Let us begin with a lysine. It sits on a helix of our target, the methicillin resistance regulatory protein MecI, and our starting antibody Fv surrounds it with mixed company: a leucine and a tyrosine lie against it, a glutamate pairs with its charge, and another lysine brings a like charge close by. Every structure and binding effect here is a model's prediction, and none is an experimental measurement.

Here is the target: METLTKTEEKVMHILWHLKKGFVKDVLERMGEPQPPYNTISSLIRLLEKKGFVGHTAYGKTHEYHPLISKAAYRKFVFKNYLASYFEGSPEKVVSFMVKEQELSPEEIRKMLELLEKNDSAN

And here is the starting antibody: VH: QVQLVQSGAEVKKPGSSVKVSCKASGYDLEFYGIEWVRQAPGQGLEWMGIIYPGADYIDYNQRFKGRVTITADESTSTAYMELSSLRSEDTAVYYCARGLGKGLGALDLWGQGTLVTVSS VL: DIVMTQTPLSLSVTPGQPASISCRSSQSLVYGEDYTYLHWYLQKPGQSPQLLIYEGSKRFSGVPDRFSGSGSGTDFTLKISRVEAEDVGVYYCMQSLQKPYTFGQGTKLEIK

Here is the predicted structure of the unmutated complex.
């Protein structure tokens, strides 16, 4: 699986929300100013070649749908970030978040409770 | 080792149902689809349907008129194909196969096949 | 449904000689110039099908370079430059452009 560009991610977020759509449906949600139709059409076809989307053919027109879920892609990206920026260490992620005030003691406590619940279930 | 291992051969009576399993190992079923293809004795290949469990996407060959149901259990890495209201012409080897992902629907990995015999 | 027609349906080839198999579709399998939804499989006796060529011309990993795919639009060809005994089996073309995906009838290759 490959990491997506910023524009590719935006298109995937639109398709994950829509479940399925034509190029025009994606364009309508790209915001202002809209990119050219051919730019988005070519990008979606590239996403198909990369295995992120599939299509259903209606004559000459294709309706596209995701083949990789948002959850699956998030997991992949997080693993890459963990490896690249945190030496594969979840502890360093938590330390960074505490240092940057992105985690409070209350939030850490809640995370520990969730881990204990999951261990009991597993 | 990347492989698809299917359940064993079955002998069924007309009007009954069969459920064939396909266990994926050596890769993550969340990122790939599973497709089902059958082959009647001495005949060619017939596509039955597809499931992408991670994307919640399923599609069927309408020739089976709602008799086929494809499911998957990601926790066990197993896909299932159930064919109901069996007829003698449903006698075939049933294959599961995996898409290449990057190959525009090419099927790069195939199970060993499951012979289903429908006879009275 | 897209109809896939293979010719010939049977081939008998002397070892070391070339072989050529044609696949014709009822509509174009090429979308957006470089997106070809045509694939070739070999089913050896007693085995499951195996991928040979994908996207019209790309050899799958481990496939000998004596196999090549060509063609565009509705007309596609699989060529074997020098047939070997291990190439015996039934060859299928398949389209993945439109559901249901469909296969050609198969071409049985035998050694003389």
């Amino acid at each position: 699986m490959e990491t997506l560009t910023k524009t590719e991610e935006k298109v995937m977020h639109i398709l994950w929300h829509l479940k399925k759509g034509f190029v025009k449906d994606v364009l309508e949600r790209m915001g202002e100013p809209q990119p050219p139709y051919n730019t988005i059409s070519s990008l979606i076809r590239l996403l198909e070649k990369k295995g992120f989307v599939g299509h259903t053919a209606y004559g000459k027109t294709h309706e596209y749908h995701p083949l990789i879920s948002k959850a699956a892609y998030r997991k992949f990206v997080f693993k890459n970030y963990l490896a690249s920026y945190f030496e594969g260490s979840p502890e360093k992620v938590v330390s960074f978040m505490v240092k940057e005030q992105e985690l409070s003691p209350e939030e850490i406590r809640k995370m520990l409770e969730l881990l204990e619940k999951n261990d009991s279930a597993n | 080792q990347v492989q698809l291992v299917q359940s064993g051969a079955e002998v069924k009576k007309p009007g009954s149902s069969v459920k064939v399993s396909c266990k994926a190992s050596g890769y993550d079923l969340e990122f790939y689809g599973i497709e089902w293809v059958r082959q009647a004795p001495g005949q060619g290949l017939e596509w039955m349907g597809i499931i992408y469990p991670g994307a919640d996407y399923i599609d069927y060959n309408q020739r089976f008129k709602g008799r086929v149901t494809i499911t998957a259990d990601e926790s066990t890495s197993t896909a299932y194909m159930e064919l109901s209201s069996l007829r003698s012409e449903d006698t075939a080897v049933y294959y599961c196969a995996r898409g290449l992902g990057k190959g525009l629907g090419a099927l790069d990995l195939w199970g060993q096949g499951t012979l289903v015999t429908v006879s009275s | 449904d897209i109809v896939m027609t293979q010719t010939p349906l049977s081939l008998s080839v002397t070892p070391g000689q070339p072989a050529s198999i044609s696949c014709r579709s009822s509509q174009s399998l090429v979308y957006g110039e470089d997106y070809t939804y045509l694939h070739w499989y070999l089913q050896k006796p007693g085995q499951s099908p195996q991928l040979l060529i994908y996207e019209g011309s790309k050899r799958f990993s481990g496939v000998p370079d004596r196999f090549s795919g060509s063609g565009s639009g509705t007309d596609f060809t699989l060529k074997i430059s020098r047939v070997e005994a291990e190439d015996v089996g039934v060859y299928y073309c398949m389209q993945s452009l439109q559901k249901p995906y469909t296969f050609g009838q198969g071409t049985k290759l035998e050694i003389k």

Numbering runs sequentially along each chain, with no antibody scheme. Antibody residues are labelled heavy or light, and the rest, including our lysine, K49, belong to the target. Each step makes a swap in the best design so far, which we call the template.

## Step 1: light Y37R

Light Y37, in CDR-L1, hydrogen-bonds to E48 and rests against both E48 and H55. Predicted binding strength for the light Y37R variant is far lower than for the template.

The model cannot place this variant with confidence, so we have no new contacts to read. Arginine might seem a natural partner for a glutamate, but it probably cannot replace the fit of the ring and its hydroxyl.

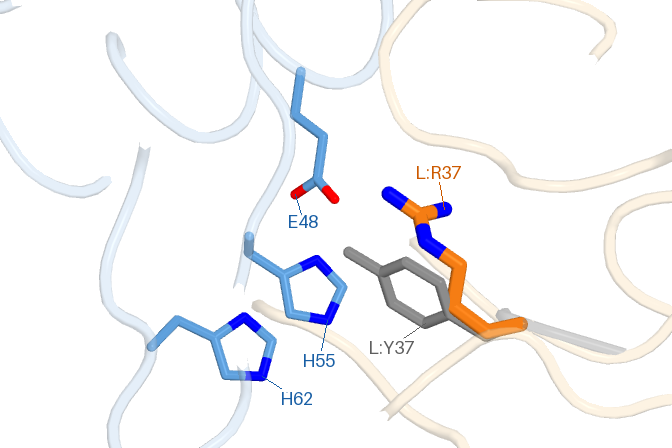
Light Y37R laid onto the template's pose, with the old side chain gray, the new one orange, and target E48, H55 and H62 blue. Each close-up shows one of several predicted models, with close polar atoms joined by dashes; the text follows the consensus of the predictions, so the two can differ.

## Step 2: light S96R

Light S96, in CDR-L3, only grazes H55. In silico, light S96R should raise affinity for the target, and it enters the template.

The arginine makes no more than glancing contact with H55 either, so the contacts leave this gain unexplained.

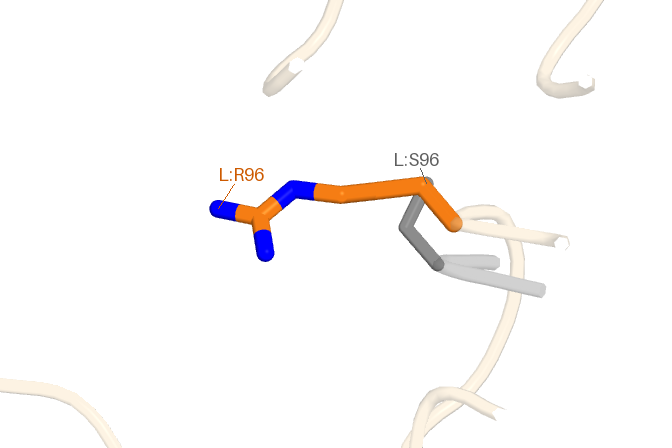
Light S96R, with no target residue near enough to draw.

## Step 3: heavy Y57S

Over in CDR-H2, heavy Y57 leans on H65, in a target strand. Following heavy Y57S, the antibody is expected to bind less tightly, so we keep the tyrosine.

Serine makes no lasting contact with the target. It is probably too short to span the gap that the ring fills.

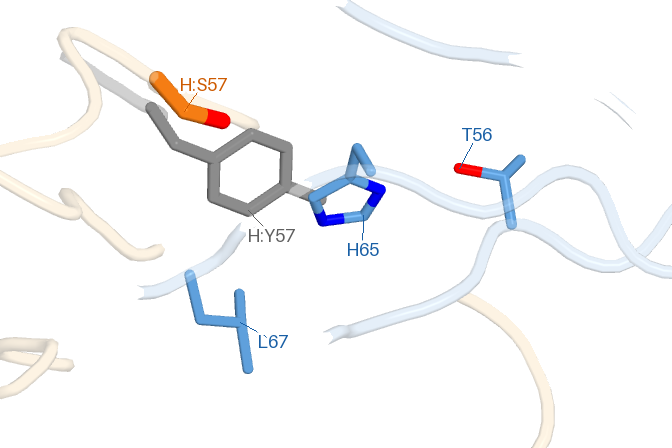
Heavy Y57S with target T56, H65 and L67.

## Step 4: light G32W

Light G32, in CDR-L1, just brushes R45. Carrying light G32W, the antibody is predicted to bind far worse than the template, and the glycine stays.

No reliable bound arrangement emerges. Perhaps there is no room for tryptophan, or perhaps the loop needs a backbone shape that glycine adopts more easily.

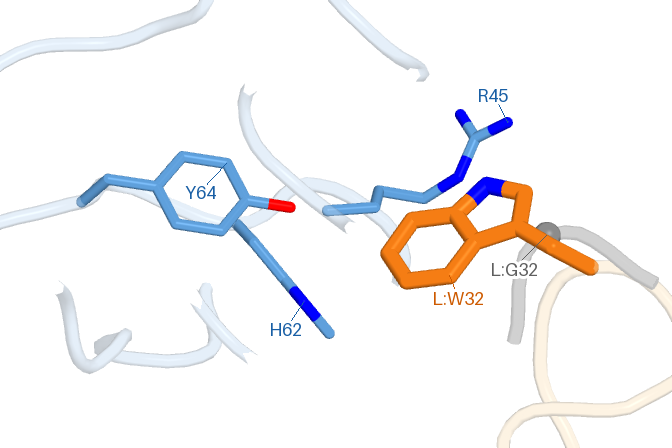
Light G32W with target R45, H62 and Y64.

## Step 5: heavy Y57T

We return to heavy Y57 and its contact with H65. According to the structural model, heavy Y57T decreases binding, and the template stands.

Threonine scarcely reaches H65. Two small hydroxyl-bearing residues have now fallen short, which suggests that tyrosine's value lies in its ring and its reach.

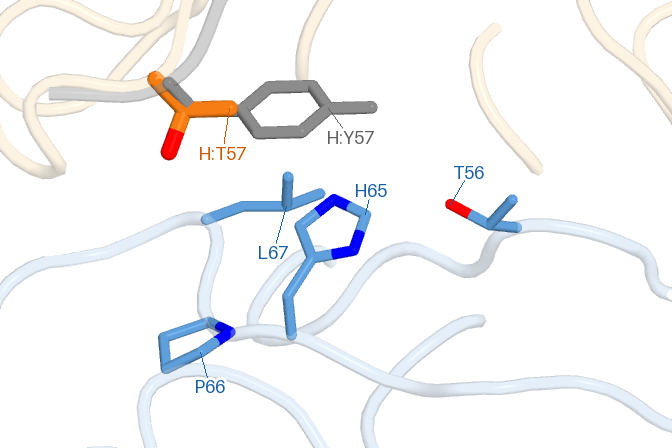
Heavy Y57T with target T56, H65, P66 and L67.

## Step 6: heavy G101W

In CDR-H3, heavy G101 shares a backbone-to-backbone hydrogen bond with G51, in a target loop. Modelled binding strength for heavy G101W seems lower than for the template, so we set it aside.

Tryptophan settles against M1, G51 and I68, but the backbone bond disappears, as does a salt bridge between heavy D28 and K75. Its bulk may shift the antibody enough to outweigh the added packing.

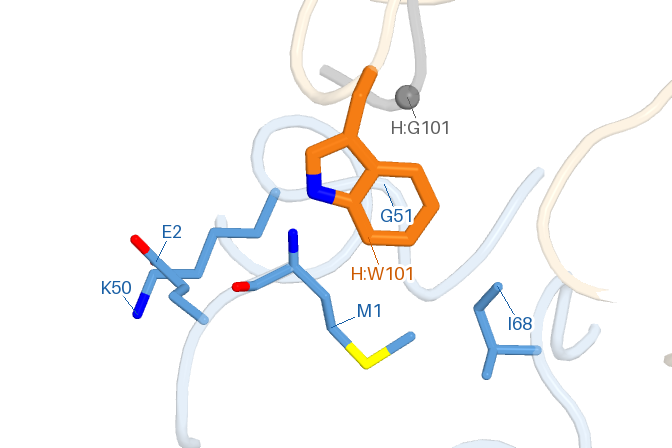
Heavy G101W with target M1, E2, K50, G51 and I68.

## Step 7: heavy G101A

Take the same glycine, with its backbone bond to G51, and consider alanine. In silico, heavy G101A should raise affinity, and we carry it forward.

Alanine also gives up that bond, and only skims K49, K50 and G51. Elsewhere, however, light D34 gains a salt bridge to R45. A methyl group may steady the loop without the crowding of tryptophan, though the local contacts do not establish that.

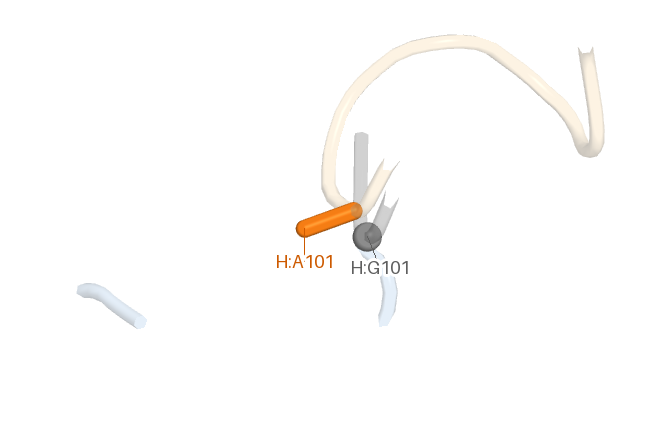
Heavy G101A, with no target residue within drawing range.

## Step 8: light L97M

Light L97, in CDR-L3, uses its backbone to hydrogen-bond to H55. Following light L97M, the antibody is predicted to hold the target less tightly, so leucine remains.

Methionine makes the same bond, and the contacts offer no explanation. Possibly the branched leucine supports the loop better than a more flexible chain does.

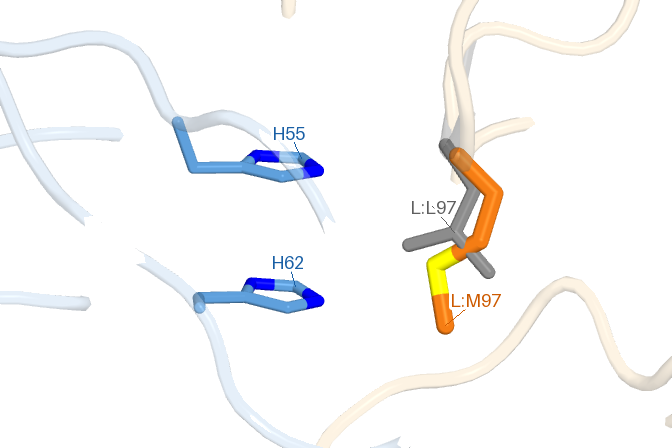
Light L97M with target H55 and H62.

## Step 9: heavy D28T

Heavy D28, in CDR-H1, forms a salt bridge with K75 on a target helix. Carrying heavy D28T, the antibody is expected to bind much like the template, which we leave unchanged.

Threonine has no persistent target contact. The bridge seems to be worth little, perhaps because water competes well for these charges.

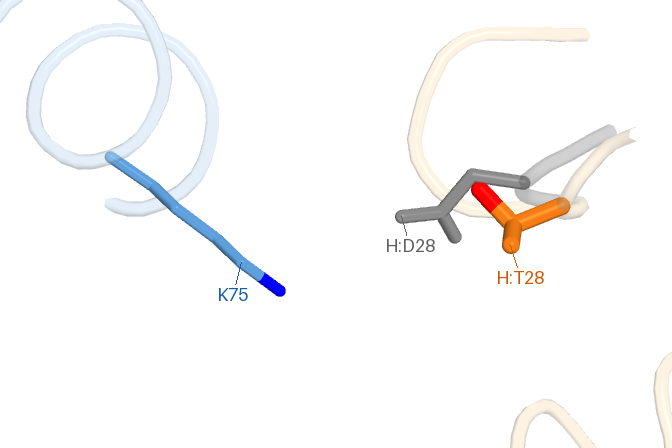
Heavy D28T with target K75.

## Step 10: light Y35N

Back in CDR-L1, light Y35 lies against R45 and our lysine, K49. According to the structural model, light Y35N increases binding, and it joins the template.

Asparagine hydrogen-bonds to the backbone of R45 and to K49, while the backbone of neighbouring light D34 gains a hydrogen bond to K49. A compact amide apparently suits this polar stretch of helix better than a large ring.

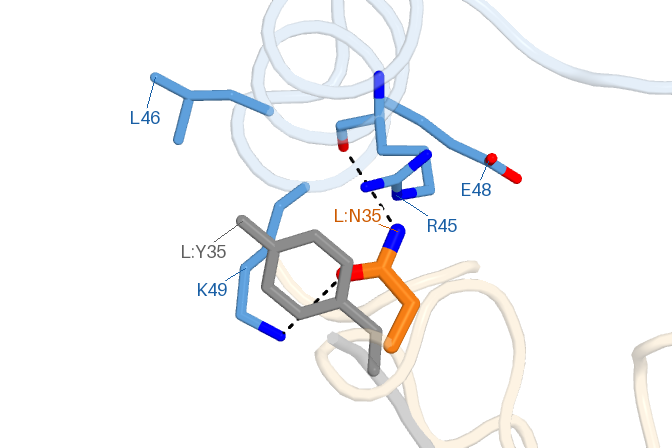
Light Y35N with target R45, L46, E48 and K49.

## Step 11: heavy F31V

Heavy F31, in CDR-H1, covers a hydrophobic patch made of M1, I68 and A72. Computed binding strength for heavy F31V seems about level with the template, so phenylalanine stays.

Valine keeps M1 and I68 but loses A72. A smaller nonpolar group appears to be enough.

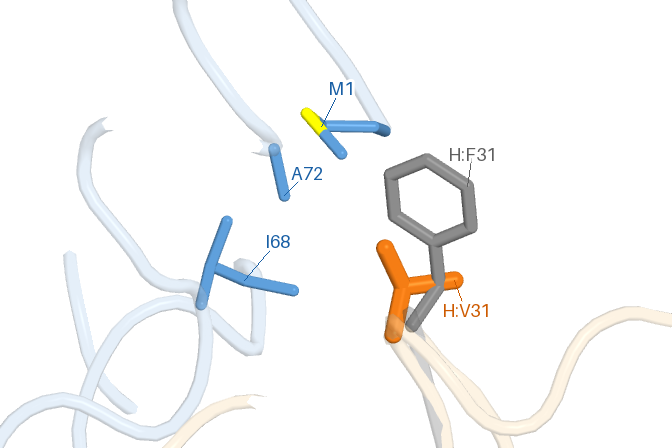
Heavy F31V with target M1, I68 and A72.

## Step 12: heavy F31L

Now leucine replaces that same ring on M1, I68 and A72. In silico, heavy F31L should leave affinity about where it is, and it is not carried forward.

Leucine retains only M1. Taken with valine, this suggests that covering the whole patch matters little.

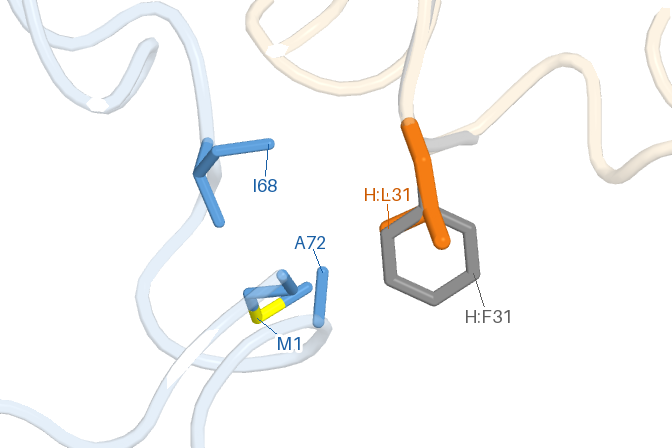
Heavy F31L with target M1, I68 and A72.

## Step 13: light Y31S

Light Y31, in CDR-L1, nestles against R45 and H62 and hydrogen-bonds to the backbone of K60. Following light Y31S, we expect weaker binding, and we retain the tyrosine.

Serine loses the K60 bond and hardly meets R45 or H62. Light K99 gains a hydrogen bond to the backbone of H55, but that apparently cannot repay the loss of a ring that both packs and places a hydroxyl.

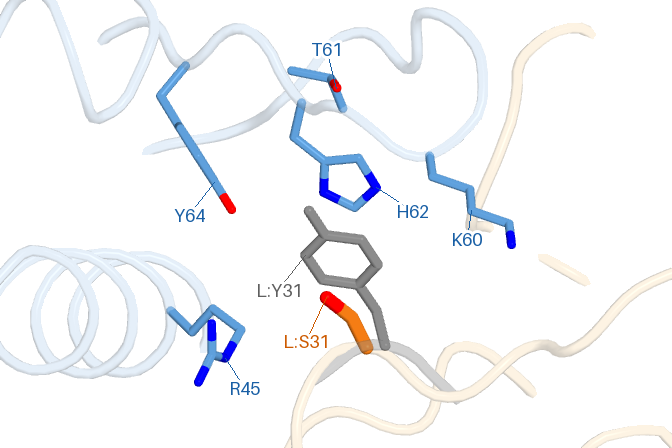
Light Y31S with target R45, K60, T61, H62 and Y64.

## Step 14: heavy K102R

Heavy K102, in CDR-H3, lies along E2 and K50 and forms a salt bridge with E2. Carrying heavy K102R, the modelled antibody binds about as well as the template, which keeps its lysine.

Arginine preserves the bridge and the packing against K50, while bringing its charge near that of K50. The two basic residues seem to do much the same job.

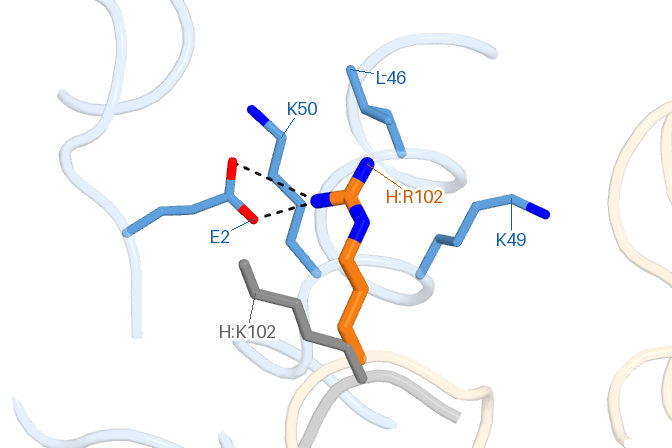
Heavy K102R with target E2, L46, K49 and K50.

## Step 15: heavy G54D

Heavy G54, in CDR-H2, has only marginal contact with S69. According to the structural model, heavy G54D leaves binding essentially unaffected, and the template stands.

Aspartate does add a hydrogen bond to S69. The cost of drawing a charged group away from water may cancel the benefit.

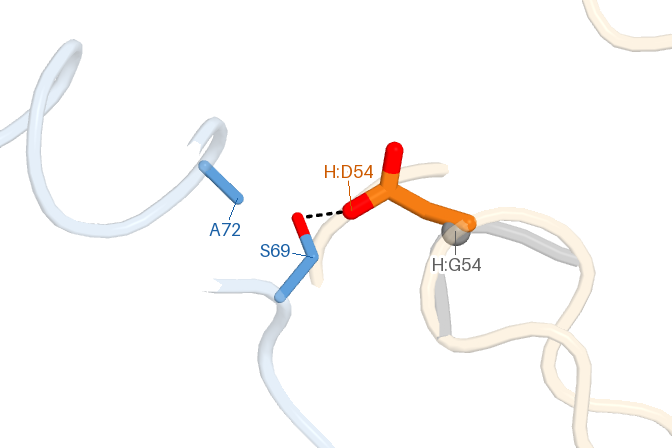
Heavy G54D with target S69 and A72.

## Step 16: heavy K102Q

Consider heavy K102 again, paired with E2 and resting on K50. Predicted binding strength for heavy K102Q is roughly level with the template, so lysine stays.

Glutamine hydrogen-bonds to E2 and still lies against K50. Since lysine, arginine and glutamine all serve, a long polar side chain seems sufficient, with or without a positive charge.

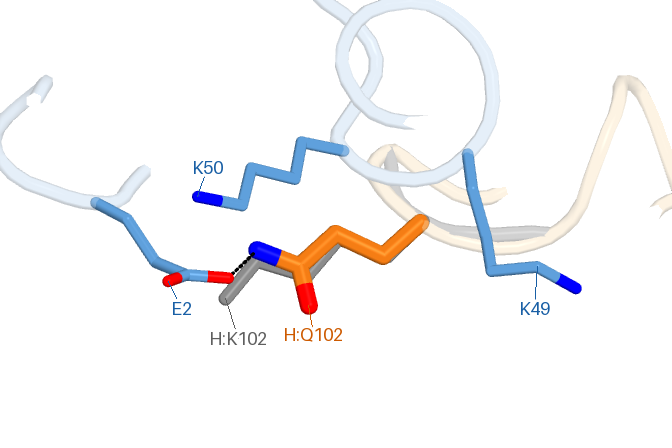
Heavy K102Q with target E2, K49 and K50.

## The resulting design

Our best design carries light S96R + heavy G101A + light Y35N. It is predicted to bind far better than the starting antibody, with moderate confidence in the modelled interface.

Here is its sequence: VH: QVQLVQSGAEVKKPGSSVKVSCKASGYDLEFYGIEWVRQAPGQGLEWMGIIYPGADYIDYNQRFKGRVTITADESTSTAYMELSSLRSEDTAVYYCARGLAKGLGALDLWGQGTLVTVSS VL: DIVMTQTPLSLSVTPGQPASISCRSSQSLVYGEDNTYLHWYLQKPGQSPQLLIYEGSKRFSGVPDRFSGSGSGTDFTLKISRVEAEDVGVYYCMQRLQKPYTFGQGTKLEIK

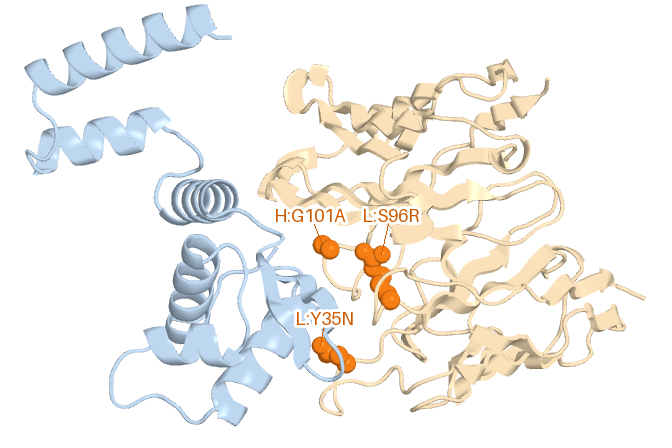
The whole final complex, with the target pale blue, the antibody pale orange, and the side chains of light S96R + heavy G101A + light Y35N as orange spheres.

So what does MecI want from a binder? Along the helix bearing R45 and K49, the predictions favor polar partners: a compact amide at light 35, with the acids light D34 and light E55 supplying salt bridges. They favor tyrosine at light 37 against E48 and H55, at light 31 against R45 and H62, and at heavy 57 against H65. They also prefer alanine at heavy 101, arginine at light 96 and leucine at light 97, for reasons the direct contacts do not settle. Heavy E30, heavy Y52 and heavy L104 contact the target too, but remain untested.

There is latitude at heavy 28 and heavy 54, among nonpolar residues at heavy 31, and among long polar ones at heavy 102. What the predictions discourage is trimming light Y31 or heavy Y57 to a small side chain, putting tryptophan at heavy 101 and, above all, putting tryptophan at light 32 or arginine at light 37.